Student: The target is a cysteine-rich CPCC domain-containing protein from Bacillaceae, and the binder is a nanobody.

Target sequence: MKTYMCPVCGYDGLEEEAYDNNFNPSYEICSCCRFEYGYSEDHNVDLGYIVIPNEMREAAFQLYRKQWIEEGAEVGHPEYYPKEFQEKGKVKQEMLIKQLKRLDLPLDNFTFLDYDS

Starting nanobody: QLQLVESGGGLVQAGGSLRLSCTASGRTFDMGWFRQGPGKEREFVARIGSQSDRAYYADSVKGRFTISRDNAKNTLYLQMNSLKSEDTAVYYCAANSTPFNIASGKGTSWGKGTRVTVSS

Predicted structure:
Amino acid sequence: MKTYMCPVCGYDGLEEEAYDNNFNPSYEICSCCRFEYGYSEDHNVDLGYIVIPNEMREAAFQLYRKQWIEEGAEVGHPEYYPKEFQEKGKVKQEMLIKQLKRLDLPLDNFTFLDYDS
Amino acid sequence: QLQLVESGGGLVQAGGSLRLSCTASGRTFDMGWFRQGPGKEREFVARIGSQSDRAYYADSVKGRFTISRDNAKNTLYLQMNSLKSEDTAVYYCAANSTPFNIASGKGTSWGKGTRVTVSS
Repeated sequence: MKTYMCPVCGYDGLEEEAYDNNFNPSYEICSCCRFEYGYSEDHNVDLGYIVIPNEMREAAFQLYRKQWIEEGAEVGHPEYYPKEFQEKGKVKQEMLIKQLKRLDLPLDNFTFLDYDS
Repeated sequence: QLQLVESGGGLVQAGGSLRLSCTASGRTFDMGWFRQGPGKEREFVARIGSQSDRAYYADSVKGRFTISRDNAKNTLYLQMNSLKSEDTAVYYCAANSTPFNIASGKGTSWGKGTRVTVSS
């Protein structure tokens, strides 16, 4: 079955695209980072809106990602996330780096990760 | 095929408490409760994710209802306190074994419901 990348954490096993071409969310809950498309943008980050405008969607992804990594990159649904990519309920550091690279983000923004780059 | 069996409904005086239970036939991703009062559309009450650390409530029940789950028993609970006559409804357990929330309509399974009647 075709899978899709989570734009928050870089996990590539989503069942649907996070948003369609009309900005409709999938309502999928990412098994890795637990971002819930159509809900977390408004309820699991605080950008000062009750319902965020579409143009603030990327900022919501960025803020959630930062919070999730700082809390230790806990796996949201360990039974649905590949066992080889996780340890003690957290994304393995090497896999986290790999996922973040899919998002083309500067790795120096994740200073809590203990890695040489 | 996911099966859901609710229990714990009944007749209670206003201001009283009830605890609803729902046992699932297998592991679930998102679980929650909806209710349907007389002459009303089915409405969301509460839901909780598989890690049991994110619970969401309808505004009408916040502070009075508490949702929880025991994943070892595949069981969902709803503790209902300070019950009001407007809480009278059939309460339906809902769950999803796929990674979509139960309100999405994408693969949501439903129980047969348990009746709660709150008398004045």

What is the site like?

Tutor: It includes the target's strand residues Y27, E28, I29, R34 and E36, with helix residues H43 and Y64 and loop residues such as E15, E16, Y39, H77 and Y80. Numbering is sequential along each chain, with no antibody scheme. All structures and outcomes here are computed, not measured in a lab. Each trial makes a swap in the best nanobody so far, the template, and is compared with it.

Student: What does the first trial, R47A, do?

Tutor: It is predicted to destabilize the complex greatly. The binder's R47 forms a salt bridge with target E36, and with alanine the nanobody cannot be placed reliably. Losing the charge pair is a plausible cause, but there are no trustworthy new contacts to inspect.

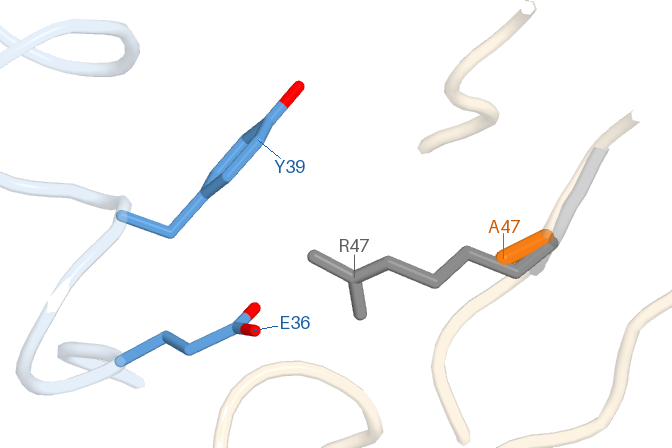
R47A, laid onto the template's pose near target E36 and Y39, with the old side chain gray, the new one orange and target residues blue. Only one of the repeated predictions is pictured each time, with dashes for its possible hydrogen bonds; the text goes by what most predictions agree on, which may be fewer bonds.

Student: What about D53G?

Tutor: The prediction is a less stable complex. Glycine gives up the salt bridge from binder D53 to target R34 and makes no consistent contact. Next door, binder R54 loses its hydrogen bond to the R34 backbone and its packing against target Y64, so the aspartate may also help position its neighbor.

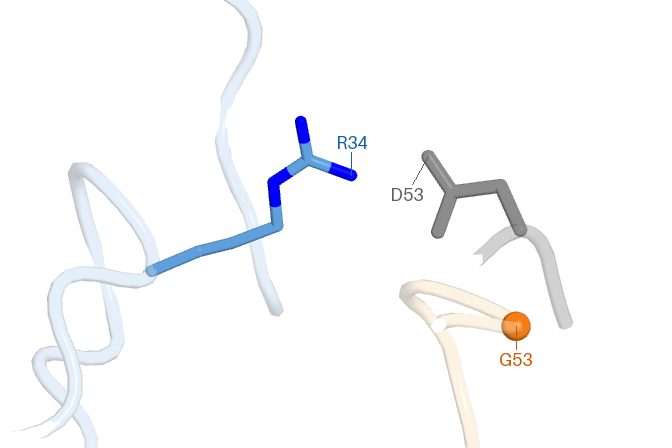
The binder's D53G swap beside target R34.

Student: And R47S?

Tutor: Strong destabilization is predicted, again without a dependable pose. Serine is polar, but short and uncharged, so it probably cannot replace the arginine's bridge to target E36.

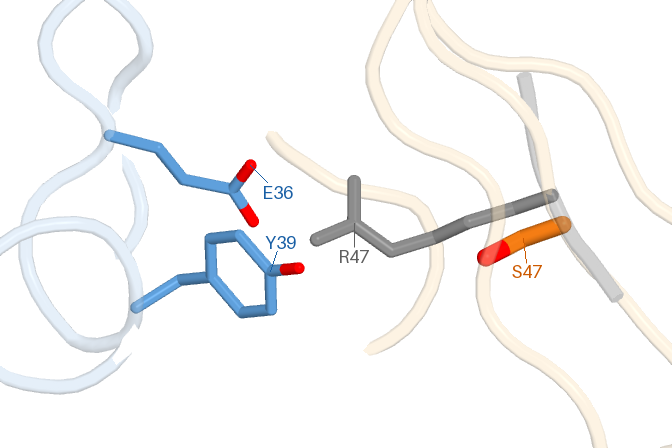
R47S shown with target E36 and Y39.

Student: How does F100R fare?

Tutor: It is predicted to destabilize the complex. Binder F100 lies against target E15, E16, Y27 and E28. Arginine forms salt bridges with E15 and E16 and still touches Y27, but neither it nor binder P99 now rests on E28, and binder K106 loses its hydrogen bond to the backbone of target S26. Salt bridges compete with water, and these apparently do not repay the lost fit.

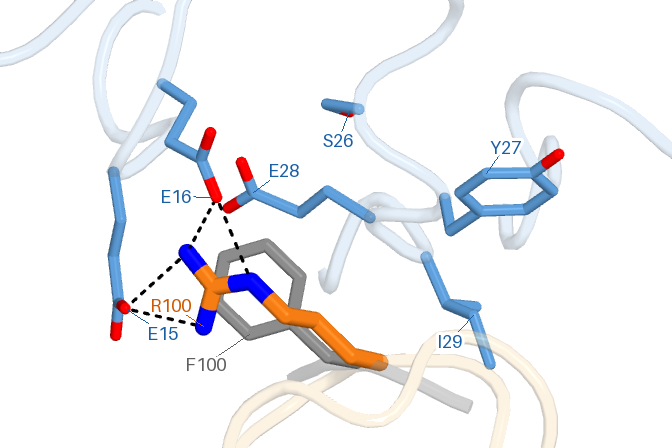
F100R among target E15, E16, Y27 and E28.

Student: What happens with P99L?

Tutor: This swap is predicted to stabilize the complex, and it enters the template. Proline touches target E15 and E28, whereas leucine nestles against target I29, S31, H77 and Y80, keeping the backbone hydrogen bond with I29. These less charged surroundings likely suit a hydrophobic side chain. Elsewhere, binder R47, Y56 and N101 gain packing with target Y39, H43 and Y27, respectively, while some contacts go, including the hydrogen bond from binder S50 to target H77.

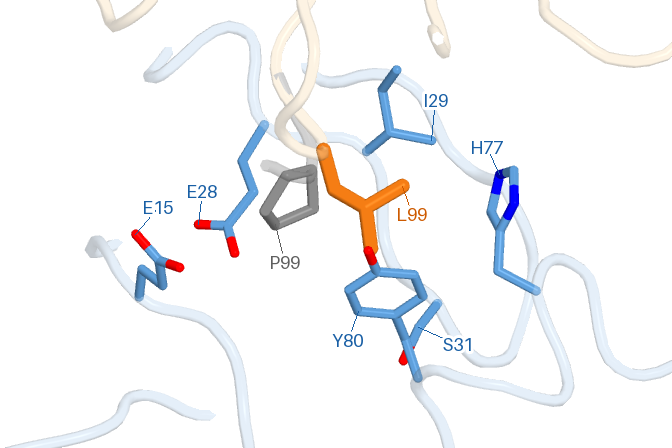
P99L with target E15, E28, I29, S31, H77 and Y80.

Student: On that template, what does D53Q do?

Tutor: The modelled complex is much less stable. Glutamine has no charge to pair with target R34 and finds no lasting contact. Binder Q51 also stops packing against R34, and binder R54 loses its bond to that residue's backbone and its contact with target N44.

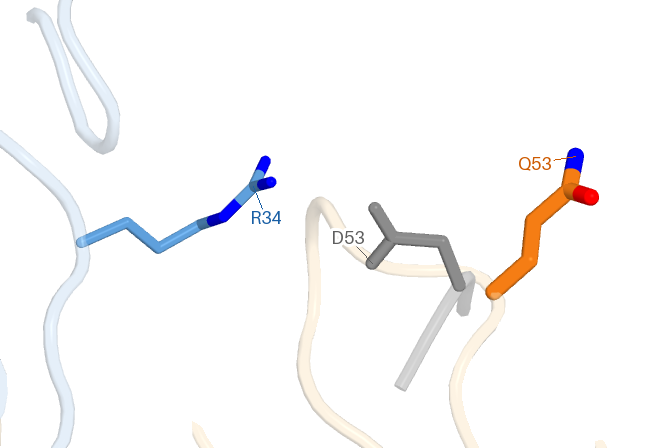
D53Q next to target R34.

Student: And D53N?

Tutor: It too is predicted to destabilize the complex sharply. The bridge to target R34 disappears, as do binder R54's hydrogen bonds to the R34 backbone and target Y64. Asparagine is nearly the size of aspartate, which points to the negative charge as the important feature.

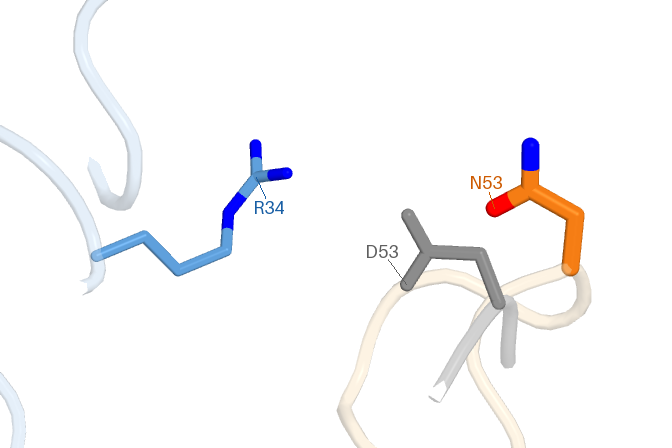
Target R34 alongside the D53N swap.

Student: What comes of F100W?

Tutor: A loss of stability is predicted. In this template, the phenylalanine contacts target E15, E16 and E28. Tryptophan leaves E15 and adds target S26 and Y27. The contacts alone don't explain why this is worse, but reaching more residues evidently need not mean fitting better.

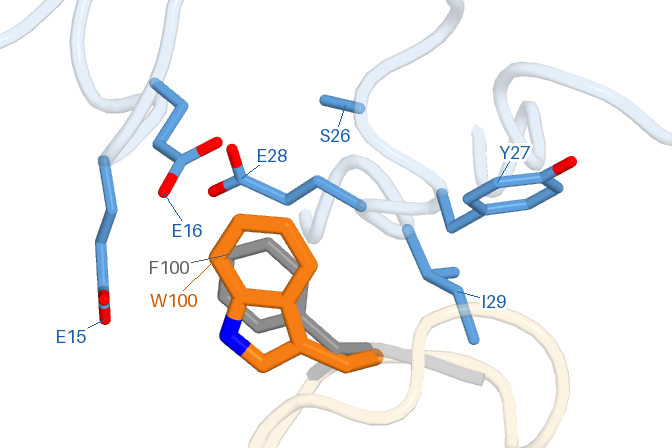
F100W with target E15, E16, S26, Y27 and E28.

Student: How about Q51L?

Tutor: That is predicted to destabilize the complex. Binder Q51 hydrogen-bonds to target R34 and to the backbone of target G76. Leucine still leans on R34 and reaches target H77, but its side chain cannot make hydrogen bonds. Packing seems a poor substitute at this polar spot.

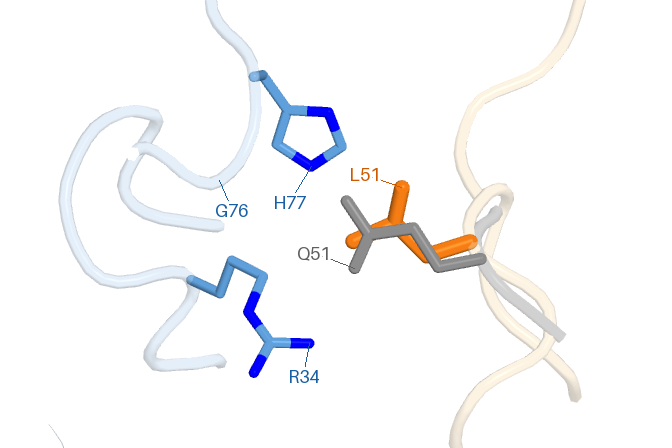
Q51L near target R34, G76 and H77.

Student: What does the Y56I trial show?

Tutor: The complex is expected to become less stable. Binder Y56 sits against target Y39 and H43 and hydrogen-bonds to target N44, while the shorter isoleucine keeps only Y39. Binder N101 gains contacts with target E36, but it and binder R47 both lose their packing with Y39. The tyrosine's reach and hydroxyl probably matter.

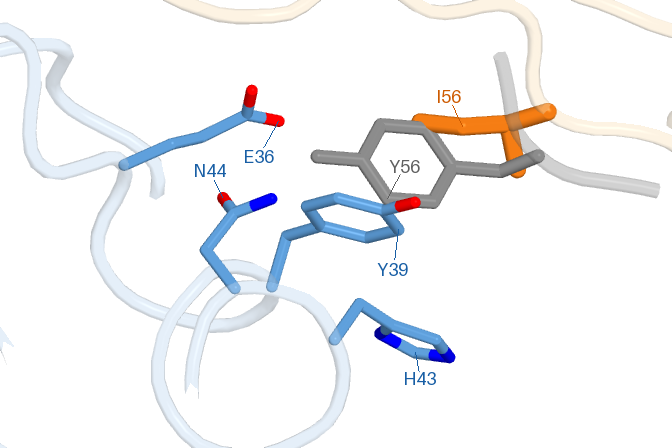
Y56I with target E36, Y39, H43 and N44.

Student: And Y56W?

Tutor: Destabilization is predicted here as well. Tryptophan also retains only target Y39, and, as with isoleucine, binder R54 no longer packs against target Y64. An aromatic ring alone appears insufficient without tyrosine's shape and hydroxyl.

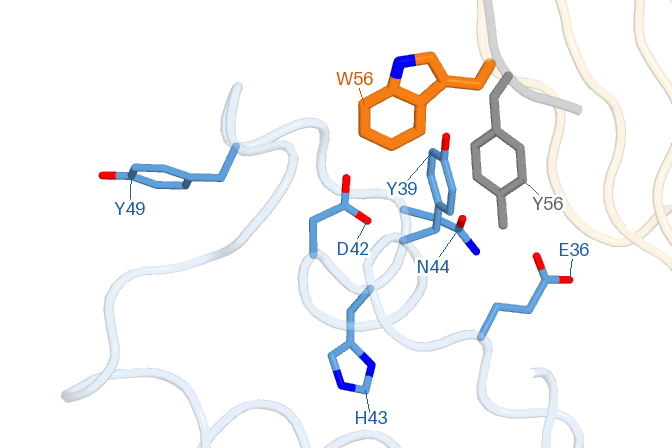
Y56W amid target residues including Y39, H43 and N44.

Student: What is the result of N101V?

Tutor: It is predicted to stabilize the complex, so the template becomes P99L+N101V. Valine preserves the asparagine's backbone hydrogen bond with target Y27 and its packing against Y27 and target Y39, and adds target I29 and E36. Binder Y56 gains a hydrogen bond to E36, and binder F100 gains contact with Y27. A nonpolar side chain plausibly suits this space among tyrosine rings and isoleucine, and valine's branched shape favors the extended backbone used in strand pairing.

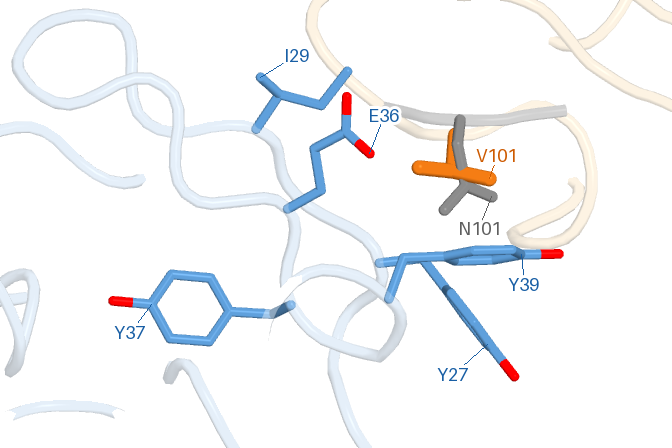
N101V among target Y27, I29, E36 and Y39.

Student: From there, what does R54F do?

Tutor: It is predicted to destabilize the complex severely. Binder R54 lies near the like charge of target R34, yet hydrogen-bonds to that residue's backbone and to target Y64, and touches target N44. Phenylalanine keeps only packing with R34, the nanobody shifts position, and binder Q51 loses its hydrogen bond to R34. The arginine's bonds seem to outweigh any repulsion.

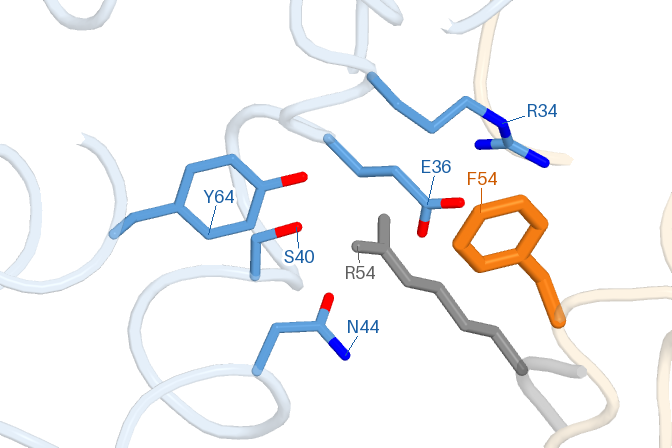
R54F with target R34, N44 and Y64.

Student: How does D53E turn out?

Tutor: The swap lowers the predicted stability of the complex. Glutamate keeps the charge but only grazes target R34, with no salt bridge, and binder Q51 and R54 both lose their packing against that arginine. The extra carbon probably misplaces the carboxylate, so length appears to count along with charge.

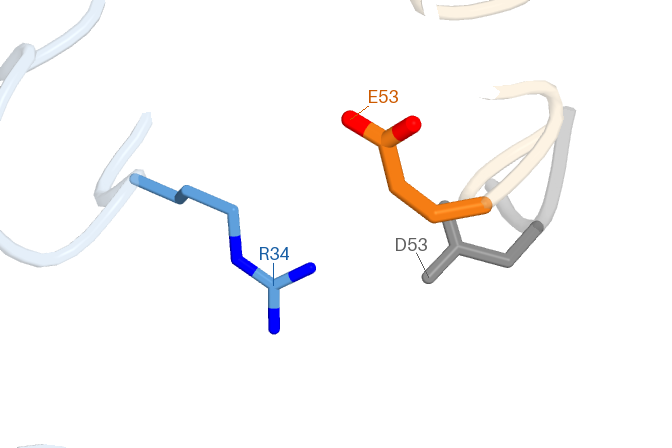
D53E beside target R34.

Student: What about D53G on the present template?

Tutor: This time the predicted destabilization is large. The salt bridge to target R34 goes again, and binder Q51 and R54 both lose their hydrogen bonds to that residue. Q51 picks up contact with target H77, and R54's charge is no longer close to R34's, but these changes evidently do not compensate.

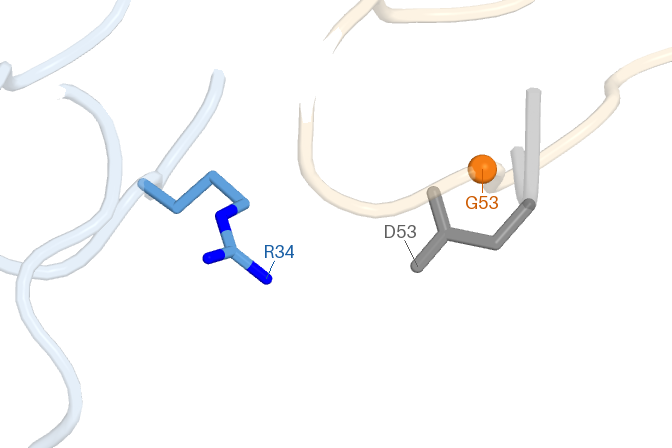
The D53G swap, drawn with target R34.

Student: And V101I?

Tutor: Predicted stability is essentially unchanged, and the template keeps valine. Isoleucine makes the same backbone bond with target Y27 and touches the same target residues, Y27, I29, E36 and Y39. There seems to be room for an extra carbon, but no reward for it.

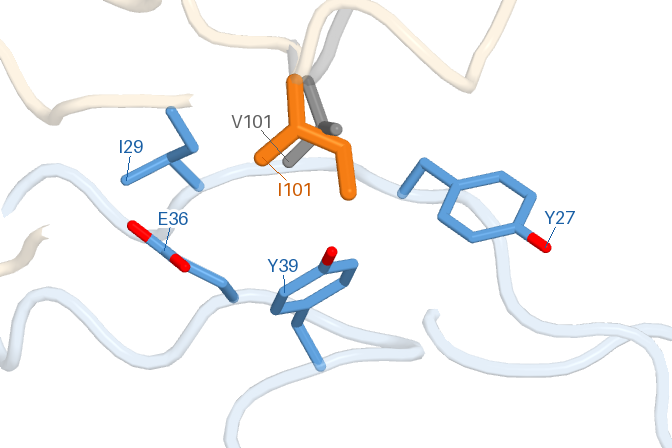
V101I with target Y27, I29, E36 and Y39.

Student: What does L99I do?

Tutor: It is predicted to destabilize the complex greatly. Isoleucine keeps the backbone bond with target I29 and the packing against I29, S31 and H77, but loses target Y80. Branching closer to the backbone may spoil the fit, though so small a change in contacts hardly accounts for the size of the effect.

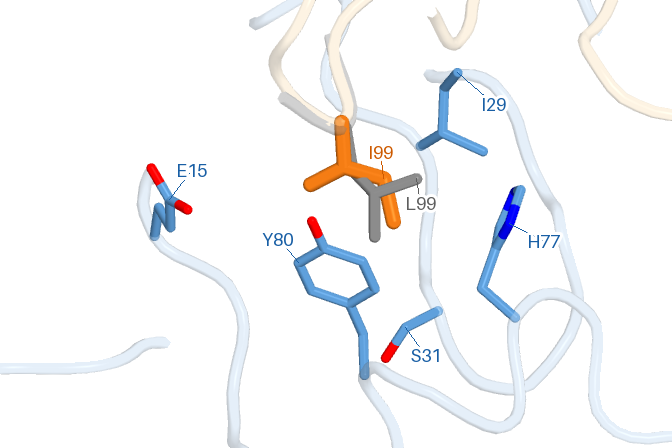
L99I near target I29, S31, H77 and Y80.

Student: And L99H?

Tutor: A far less stable complex is predicted. Histidine retains the backbone bond and the contact with target Y80, and hydrogen-bonds to target S31, while binder S50 regains its bond to target H77. However, leucine's packing against target I29, S31 and H77 is gone. A flat, polar ring presumably fills this space less well.

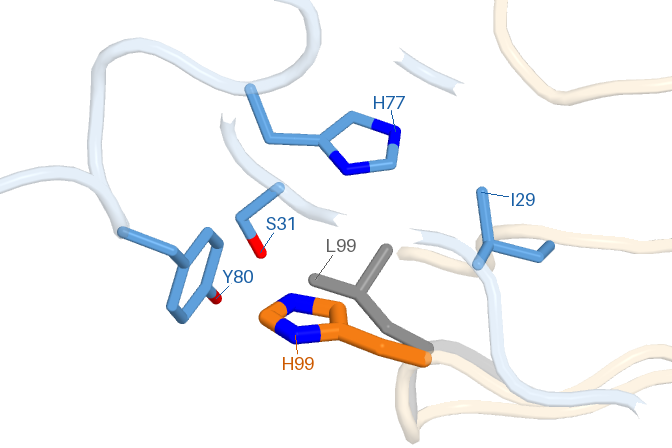
L99H with target I29, S31, H77 and Y80.

Student: Which design is best overall?

Tutor: P99L+N101V. It is predicted to form a much more stable complex than the starting nanobody, and its interface is modelled with confidence.

Final sequence: QLQLVESGGGLVQAGGSLRLSCTASGRTFDMGWFRQGPGKEREFVARIGSQSDRAYYADSVKGRFTISRDNAKNTLYLQMNSLKSEDTAVYYCAANSTLFVIASGKGTSWGKGTRVTVSS

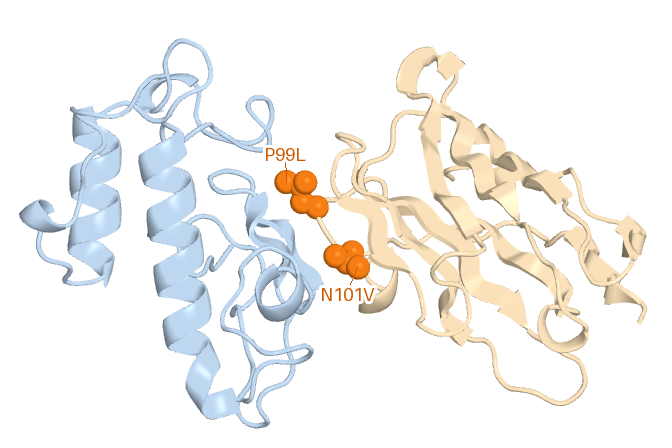
The whole final complex, with the target pale blue, the binder pale orange and the side chains changed by P99L+N101V as orange spheres.

Student: So what does this target want from a binder?

Tutor: The predictions favor backbone pairing with target I29 and Y27, supported by well-fitted hydrophobic side chains on the binder: leucine specifically at 99, phenylalanine at 100, and valine or isoleucine at 101.

Around target R34 they favor a polar network of binder Q51, D53 and R54, with both the charge and the short length of aspartate at 53. Near target E36 and Y39 they favor binder R47 and Y56. Binder R27 and K106 also form salt bridges with target E79 and E16, and binder F29 rests against target H77 and Y80, though no trial tests these positions.

The predictions argue against cutting back binder R47, replacing D53, trading the hydrogen bonds at 51, 54 or 56 for nonpolar bulk, and putting arginine or tryptophan at 100. Even swaps as conservative as D53E and L99I are predicted to destabilize the complex.